Reading a designed interface on a zinc-ribbon protein, one replacement at a time

The target is a zinc-ribbon domain-containing protein from a Deltaproteobacteria bacterium, and this is the sequence used: MSKEGRTPCPECGATNRARALYCLACGAKLTRPAPPVTQTRVDARRLRGWMACFDFDQTGETFLLREGQNVLGAEPREATVLLAAGQGQVAPRHGALRVEPDGGAWATPLDGELRVNGEALPRAGGPLRDGDTLGVGAYTLTVKLLS
The binder is a minibinder of 89 residues, and it starts from this sequence: STEYERKLSEKDKKAIKMLFKYNMMKFQMNLKMLKKAKSKKEKIYYIAEMLKLKRYMDNIQAQMPFLVEPVKVDMDELMAEYGVAKKQQ

Structure prediction before any mutation:
């Protein structure tokens, strides 16, 4: 069991004290809970589309796509589109989708292979169109792009 | 409406509304599961899913305020109710 100062929870592995009632990460209430986090920043990048996936959640999972660069990957600090369930099959910075203001899009492999409609993209990348299927490791993502 | 909203086609507007409704449906499903959750691990899972969904819906609404209505759920209050602390993203 992890016991480190007055911190969250032994159940989730987040830093906690043994006498803590709750955990910051797992919902355990602490005798001295973590400072509240209040942030709301409107993302300046406009919504230009999204992707949907049913591979790891049968009810589906969506991923928003913004104007400009969208980095797909398994590492939260590297990816703007986090593919967390793809550990081992999705690189930290696996690929990128550049979405233009007019809705055009280009997919470029970075540290991993990208497939569009089943075909691997070359290093230079390739176009990504509304309705395409994007393969990223075990993720099969249906792409929607606003026009 | 904003310049961005003005340029959206009716087809795109319908698609965005469907995305918003879908995210709301998922949010409500996770809320139902949260109410039934017995372990802290389960509560955190559902809360984390709800936070992601709320963030998506809030972002869509902020960019398209005339297309969809704000989600009137206070996640801070909900997390306190279920003993789950916030995590900064």
């Amino acid at each position: 069991m992890s016991k480190e100062g007055r911190t969250p929870c032994p159940e989730c592995g987040a830093t906690n004290r043994a006498r803590a009632l709750y955990c910051l990460a797992c919902g355990a209430k602490l005798t001295r809970p973590a400072p509240p986090v209040t942030q709301t920043r409107v993302d300046a990048r406009r919504l230009r589309g999204w992707m949907a996936c049913f591979d790891f959640d049968q009810t589906g999972e969506t991923f928003l796509l913004r104007e400009g660069q969208n980095v797909l990957g398994a590492e939260p600090r590297e990816a703007t589109v986090l593919l967390a369930a793809g550990q081992g099959q999705v690189a930290p910075r696996h690929g990128a989708l550049r979405v233009e203001p007019d809705g055009g899009a280009w997919a470029t492999p970075l540290d991993g292979e990208l497939r569009v409609n089943g075909e691997a993209l070359p290093r230079a990348g390739g176009p990504l169109r509304d309705g395409d299927t994007l393969g990223v490791g075990a993720y099969t993502l249906t792409v929607k792009l606003l026009s | 409406s904003t310049e961005y909203e003005r340029k959206l086609s009716e087809k795109d507007k319908k698609a965005i509304k469907m995305l918003f409704k879908y995210n709301m449906m998922k949010f409500q499903m996770n809320l139902k599961m949260l109410k039934k959750a017995k372990s802290k691990k389960e509560k955190i899972y559902y809360i984390a899913e709800m936070l992601k969904l709320k963030r998506y819906m809030d972002n869509i609404q902020a960019q398209m305020p005339f297309l969809v209505e704000p989600v009137k759920v206070d996640m801070d209050e909900l997390m306190a109710e279920y003993g789950v602390a916030k995590k900064q993203q």

Zinc ribbons are small folds that typically hold a zinc ion between cysteines. The surface that matters here lies further along the chain, mostly on strands and the loops beside them. It mixes greasy and charged residues. W50, F63 and L64 offer hydrophobic surface, with L47 and L146 on nearby loops. Around them sit the positive R45, R46, R48, R66 and K144, and the negative D57 and E61.

The starting binder covers this surface mainly with helices 2 and 3. On helix 2, I16 and L19 pack against the target's W50, while K26 forms a salt bridge with D57. On helix 3, K52 pairs with E61. Helix 1 adds Y4, near R46.

No laboratory measurements stand behind what follows: structures and binding outcomes alike are computed. Each round makes one replacement in the template, the best design so far, and a replacement is carried forward only if the result is predicted to be better.

The first round takes Q63→N, on helix 3. In the template, Q63 hydrogen-bonds to the backbone of the target's R45 and L47 and packs against R46. Assuming the binder acquires Q63→N, the complex with the target is predicted to be far less stable, so the template stays as it was. N63 keeps only a packing contact, with L47, and the pose shifts. Y56 gains a hydrogen bond to the backbone of T62, which doesn't make up the difference. Asparagine carries the same amide on a shorter side chain, so it probably can't reach what glutamine reached.

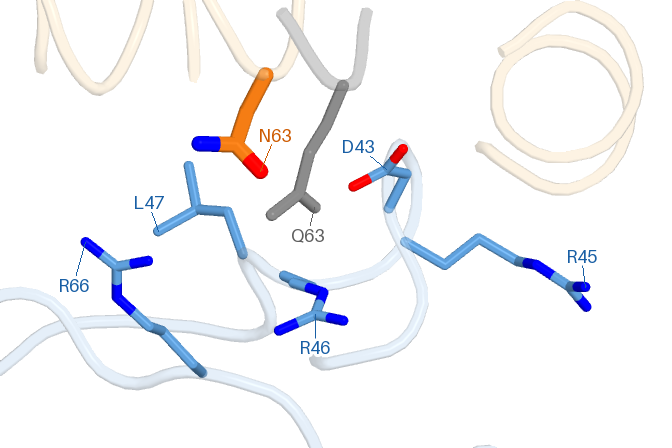
Close-up of Q63→N, with the old side chain in gray, the new one in orange, and the target's D43, R45, R46, L47 and R66 in blue. These views use one predicted model apiece and draw its polar contacts as dashes; only those that persist from model to model count as bonds in the text.

The next round turns to N59→F, also on helix 3. N59 makes a hydrogen bond to the target's R66. For the N59→F variant, we'd expect binding to be stronger than the running best's, and F59 joins the template. The new ring packs on L47, L64 and R66, while Q63 loses its hydrogen bond to the backbone of R45 as the pose shifts. A likely reason is that a large aromatic side chain covers this partly greasy patch better than a small polar one.

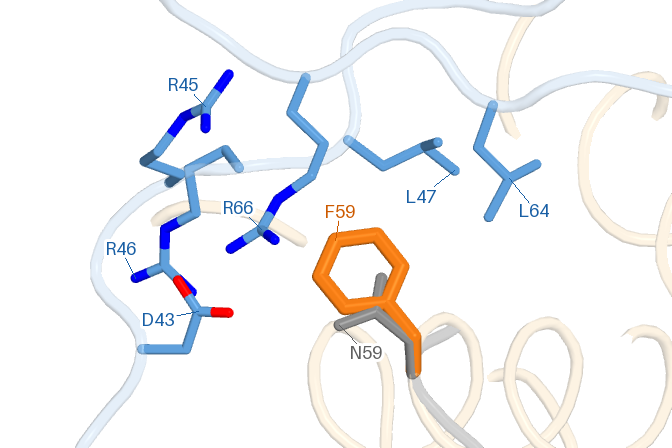
Close-up of N59→F, with the old binder laid onto the new pose and the target's D43, R45, R46, L47, L64 and R66 drawn.

Now E77→Q, on helix 4. E77 has no lasting contact with the target. With E77→Q in place, the target is engaged about as well as by the running best, according to the prediction, and the template is unchanged. Q77 has no lasting contact either, although the pose moves somewhat. Removing a negative charge here probably matters little because nothing on the target depends on it.

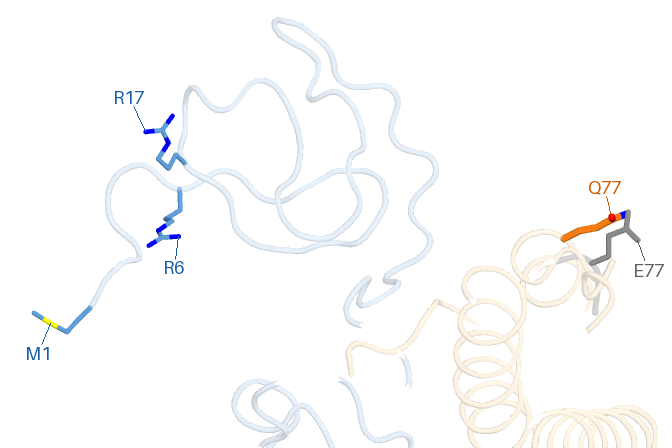
Close-up of E77→Q, with the target's M1, R6 and R17 drawn.

On helix 1, the replacement is Y4→R. Y4 packs on the target's R46 and hydrogen-bonds to the backbone of L47. Assuming the binder acquires Y4→R, the complex is predicted to be about as stable as before, and the template keeps Y4. R4 still packs on R46, but it places one positive charge near another, and the hydrogen bond to L47 is gone. Those changes look unfavorable, so the contacts don't explain why the prediction holds level.

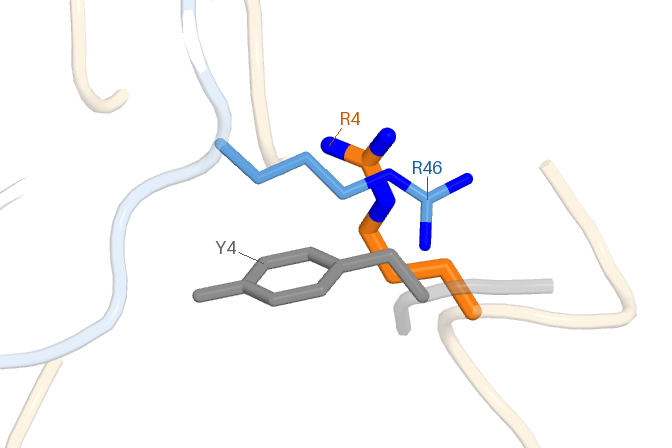
Close-up of Y4→R, with the old binder laid onto the new pose and the target's R46 drawn.

Back on helix 3, this round tries Y56→F. Y56 packs on the target's F63 and L64. For the Y56→F variant, we'd expect binding to be weaker than the running best's, so Y56 stays. F56 packs on T62 and L64. Elsewhere, D12 gains a salt bridge with K144, but N23 loses its hydrogen bond to T62, and the binder's E49 comes close to D57, which is also negative. The replacement removes only a hydroxyl, which suggests that some polarity is useful here, though the shifted pose leaves room for doubt.

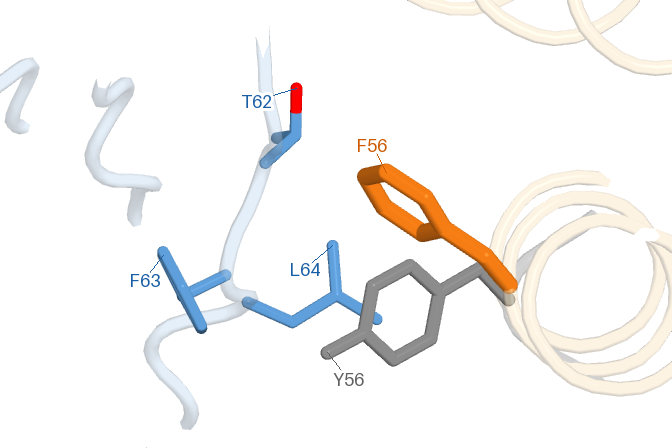
Close-up of Y56→F, with the target's T62, F63 and L64 drawn.

The same position now receives a different side chain, Y56→Q. The residue being replaced is again the tyrosine resting on F63 and L64. With Y56→Q in place, the target is predicted to be engaged better than by the running best, and Q56 joins F59 in the template. Q56 hydrogen-bonds to T62 and still packs on L64. This comes despite losses elsewhere: N23 gives up its hydrogen bond to T62, M29 its packing on T59, and M64 its packing on L47, while E49 again sits near D57. Glutamine's polar end probably suits T62, which fits the poorer prediction for phenylalanine.

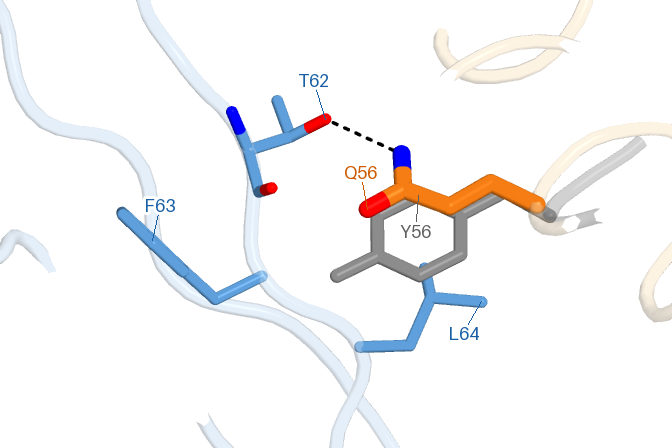
Close-up of Y56→Q, with the target's T62, F63 and L64 drawn.

Position 59 returns with F59→D. In the template, F59 packs on the target's L47, L64 and R66. Assuming the binder acquires F59→D, the complex is predicted to be less stable, and F59 stays. D59 does form a salt bridge with R66. Also, M29 regains T59, Y45 packs on A34, and Q63 recovers its hydrogen bond to the backbone of R45. The likely reading is that one well-matched charge doesn't replace the greasy contact with L47 and L64.

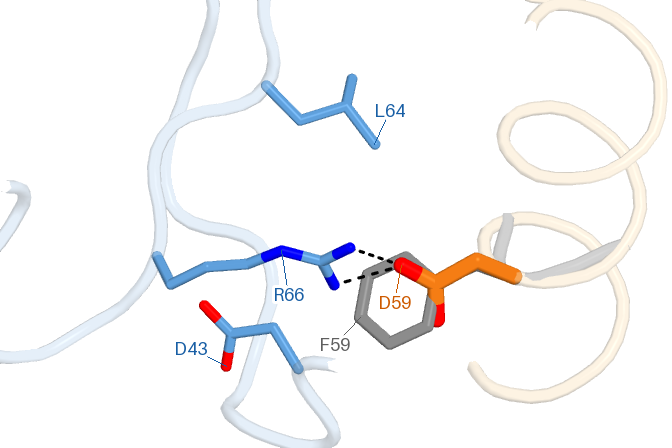
Close-up of F59→D, with the old binder laid onto the new pose and the target's D43, L64 and R66 drawn.

Moving to helix 2, the replacement is D12→N. D12 packs on the target's L146 and hydrogen-bonds to S147, at both its backbone and its side chain. For the D12→N variant, we'd expect binding to be roughly on par with the running best's, and the template keeps D12. N12 still packs on L146 but no longer shows the hydrogen bonds to S147, while Y4 gains packing on R48. Asparagine is close to aspartate in size and still polar, which may be why so little changes overall.

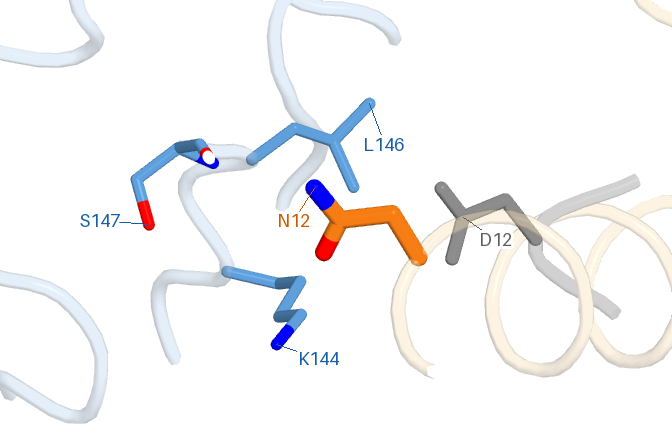
Close-up of D12→N, with the target's K144, L146 and S147 drawn.

The same aspartate is then swapped for a greasy residue, D12→L. The contacts at stake are again those with L146 and S147. With D12→L in place, the target is predicted to be engaged far worse than by the running best, and D12 stays. L12 packs on L146 without any hydrogen bond to S147. The pose shifts, M29 gains T59, and I16 loses its packing on W50. Leucine can't form side-chain hydrogen bonds, so it probably leaves the polar surroundings of S147 unsatisfied.

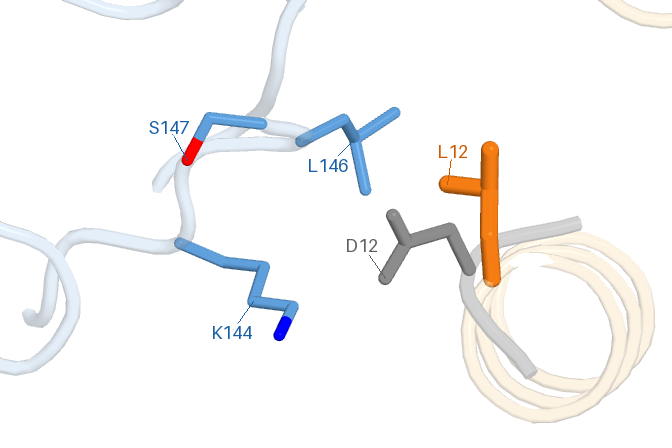
Close-up of D12→L, with the target's K144, L146 and S147 drawn.

K40→Q is a change on helix 3, where K40 makes no steady contact with the target. Assuming the binder acquires K40→Q, the complex is predicted to be about as stable as before, and the template doesn't change. Q40 makes no steady contact either, even with some movement in the pose. Losing a positive charge away from the interface probably has little to act on.

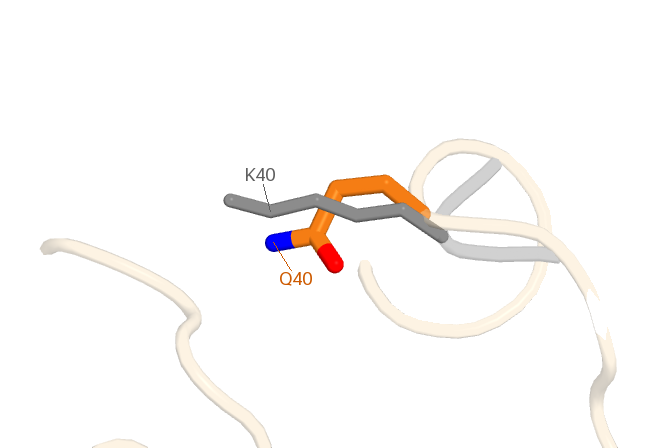
Close-up of K40→Q, where no target residue is near enough to be drawn.

Further along helix 3 comes Q61→N. Q61 has no steady partner on the target. For the Q61→N variant, we'd expect binding to be about on par with the running best's, so Q61 stays. N61 also finds no steady partner. As the pose shifts, N23 regains a hydrogen bond to T62 and M64 packs on L47 again, yet the prediction doesn't improve, and the contacts don't say why.

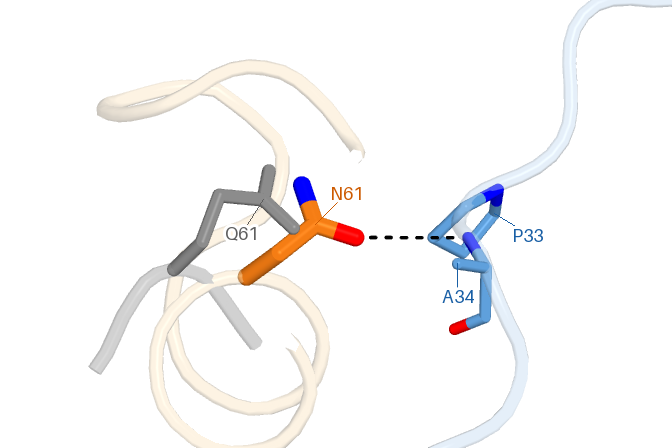
Close-up of Q61→N, with the target's P33 and A34 drawn.

Helix 2 supplies the next replacement, M33→K. M33 doesn't touch the target in any lasting way. With M33→K in place, the target is predicted to be engaged about as well as by the running best, and M33 remains. K33 also lacks a lasting contact. Swapping a greasy side chain for a charged one probably makes little difference when neither meets the target.

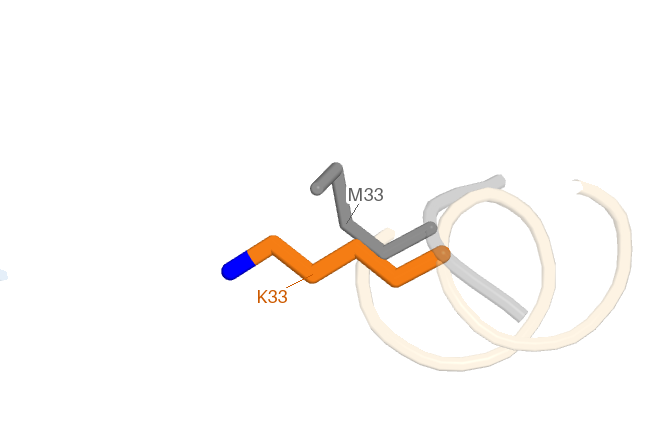
Close-up of M33→K, where no target residue is near enough to be drawn.

Position 12 comes up again, this time as D12→F. D12 still packs on L146 and hydrogen-bonds to S147. Assuming the binder acquires D12→F, the complex is predicted to be far less stable, and D12 stays. F12 packs on L146 but makes no hydrogen bond to S147. The binder's K11 moves near K144, setting two positive charges close together, while Q56 gains a hydrogen bond to the backbone of T62. As with leucine, the likely problem is a greasy side chain in a place that favors a polar one.

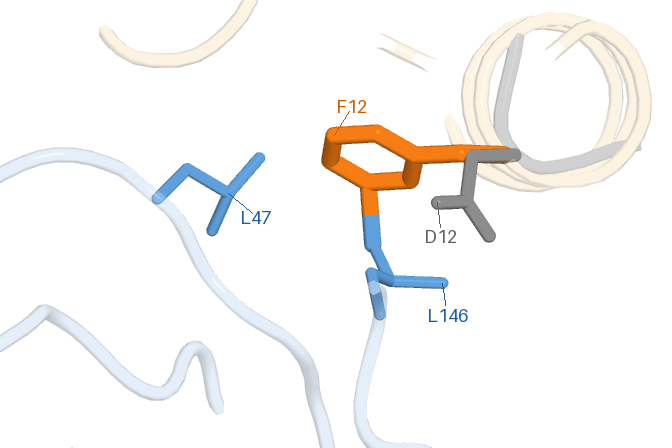
Close-up of D12→F, with the old binder laid onto the new pose and the target's L47 and L146 drawn.

Nearby on helix 2, A15→Y replaces a small residue with a large aromatic one. A15 packs on the target's W50. For the A15→Y variant, we'd expect binding to be about on par with the running best's, and the template keeps A15. Y15 packs on both W50 and K144, and the pose shifts. More contact brings no predicted gain, and nothing in the contacts explains why.

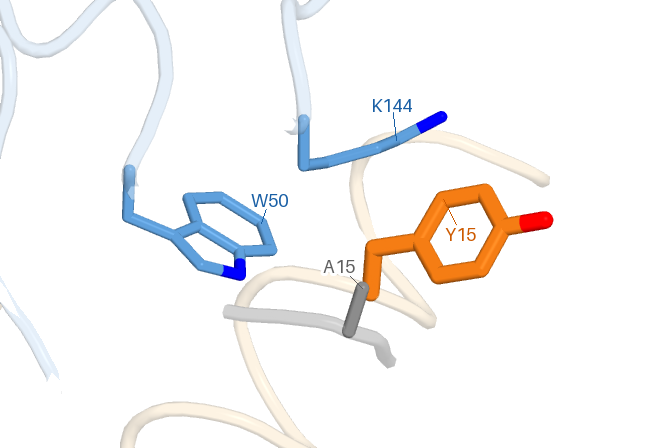
Close-up of A15→Y, with the target's W50 and K144 drawn.

One residue along helix 2 is I16→Y. I16 packs on the target's W50 and L146. With I16→Y in place, the target is predicted to be engaged far worse than by the running best, so I16 stays. Y16 packs on L47 and L146 and hydrogen-bonds to the backbone of L47, but its contact with W50 is gone. Q63 also loses its packing on R46. Tyrosine is bulkier than isoleucine, and it probably can't settle against W50 in the same way.

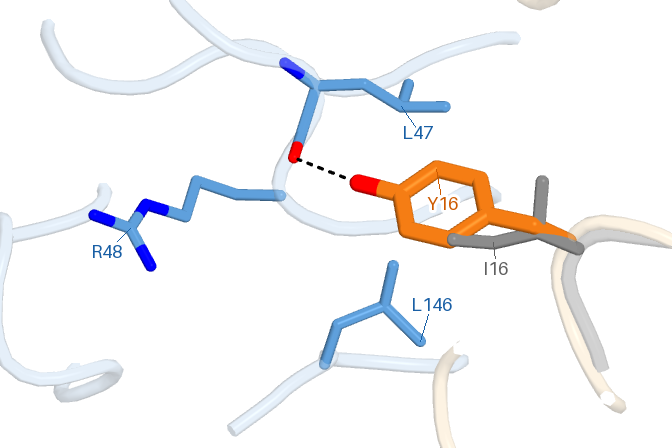
Close-up of I16→Y, with the old binder laid onto the new pose and the target's L47, R48 and L146 drawn.

Still on helix 2, the replacement is N23→L. In the current template, N23 only grazes the target's T62. Assuming the binder acquires N23→L, the complex is predicted to be about as stable as before, and N23 remains. L23 only grazes T62 as well. Around it, M29 packs on T59 and M64 on L47, Y22 loses T62, and Q56 bonds to the backbone of T62 instead of its side chain. A position with so little contact probably has little influence through its own side chain.

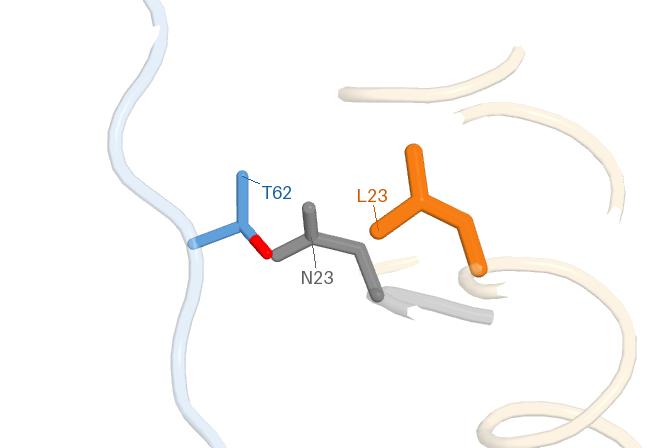
Close-up of N23→L, with the target's T62 drawn.

Position 59 is revisited with F59→Q. The contacts at stake are the phenylalanine's packing on L47, L64 and R66. For the F59→Q variant, we'd expect binding to be weaker than the running best's, and F59 stays. Q59 packs only on L64. Q56 gains a hydrogen bond to the backbone of T62 and M64 packs on L47, without closing the gap. As with aspartate, the likely cost is the lost aromatic surface.

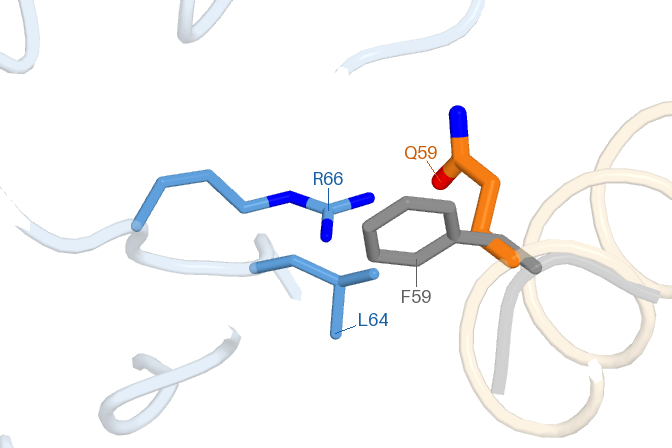
Close-up of F59→Q, with the old binder laid onto the new pose and the target's L64 and R66 drawn.

Another candidate for this position is F59→Y, which keeps a ring and adds a hydroxyl. It replaces the same packing on L47, L64 and R66. With F59→Y in place, the target is predicted to be engaged about as well as by the running best, so the template keeps F59. Y59 holds all three packing contacts and adds hydrogen bonds to the backbone of R45 and L47, while M29 packs on T59. The preserved ring probably explains why nothing is lost, but the contacts don't show why the added bonds bring no gain.

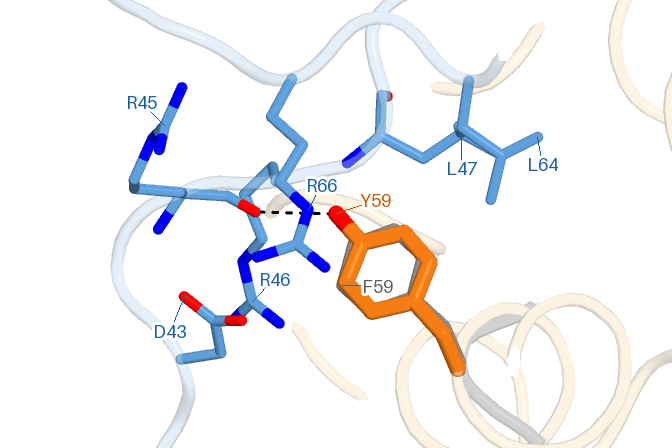
Close-up of F59→Y, with the target's D43, R45, R46, L47, L64 and R66 drawn.

That closes the rounds. The best design carries two replacements, N59→F and Y56→Q, and is predicted to bind far better than the starting binder: STEYERKLSEKDKKAIKMLFKYNMMKFQMNLKMLKKAKSKKEKIYYIAEMLKLKRQMDFIQAQMPFLVEPVKVDMDELMAEYGVAKKQQ

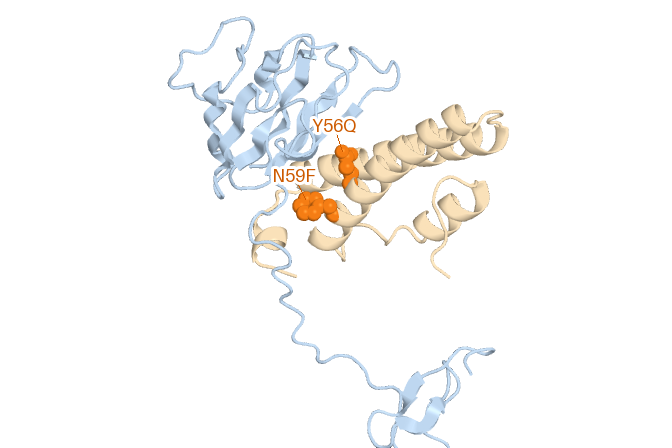
The whole final complex, with the target in pale blue, the binder in pale orange, and the side chains that differ from the start as orange spheres.

What does this target want from a binder? The predictions favor an aromatic side chain at position 59, lying over L47, L64 and R66. Phenylalanine and tyrosine come out about equal there, while asparagine, aspartate and glutamine all fall behind, even when aspartate pairs with R66. At position 56 they favor glutamine, polar enough to bond with T62 yet able to pack on L64. Tyrosine is second there and phenylalanine poorer still.

Position 12, beside L146 and S147, calls for a compact polar side chain. Aspartate and asparagine are predicted to be similar, while leucine and phenylalanine are costly. Position 16 favors isoleucine against W50 and L146, though tyrosine is the only alternative tried. Position 63 favors glutamine over the shorter asparagine, a comparison made only in the starting binder.

Other positions look more forgiving: 4, 15 and 23 each accept the one replacement tried, as do 33, 40, 61 and 77, which have no steady contact with the target. K26 and K52 face D57 and E61, so keeping their positive charge is sensible chemistry, but no round tests it. The main things to avoid are greasy side chains beside S147, giving up the aromatic cover at 59, and disturbing the contact with W50. It's also unwise to judge a replacement by counting its new contacts, since several here add contacts without any predicted gain.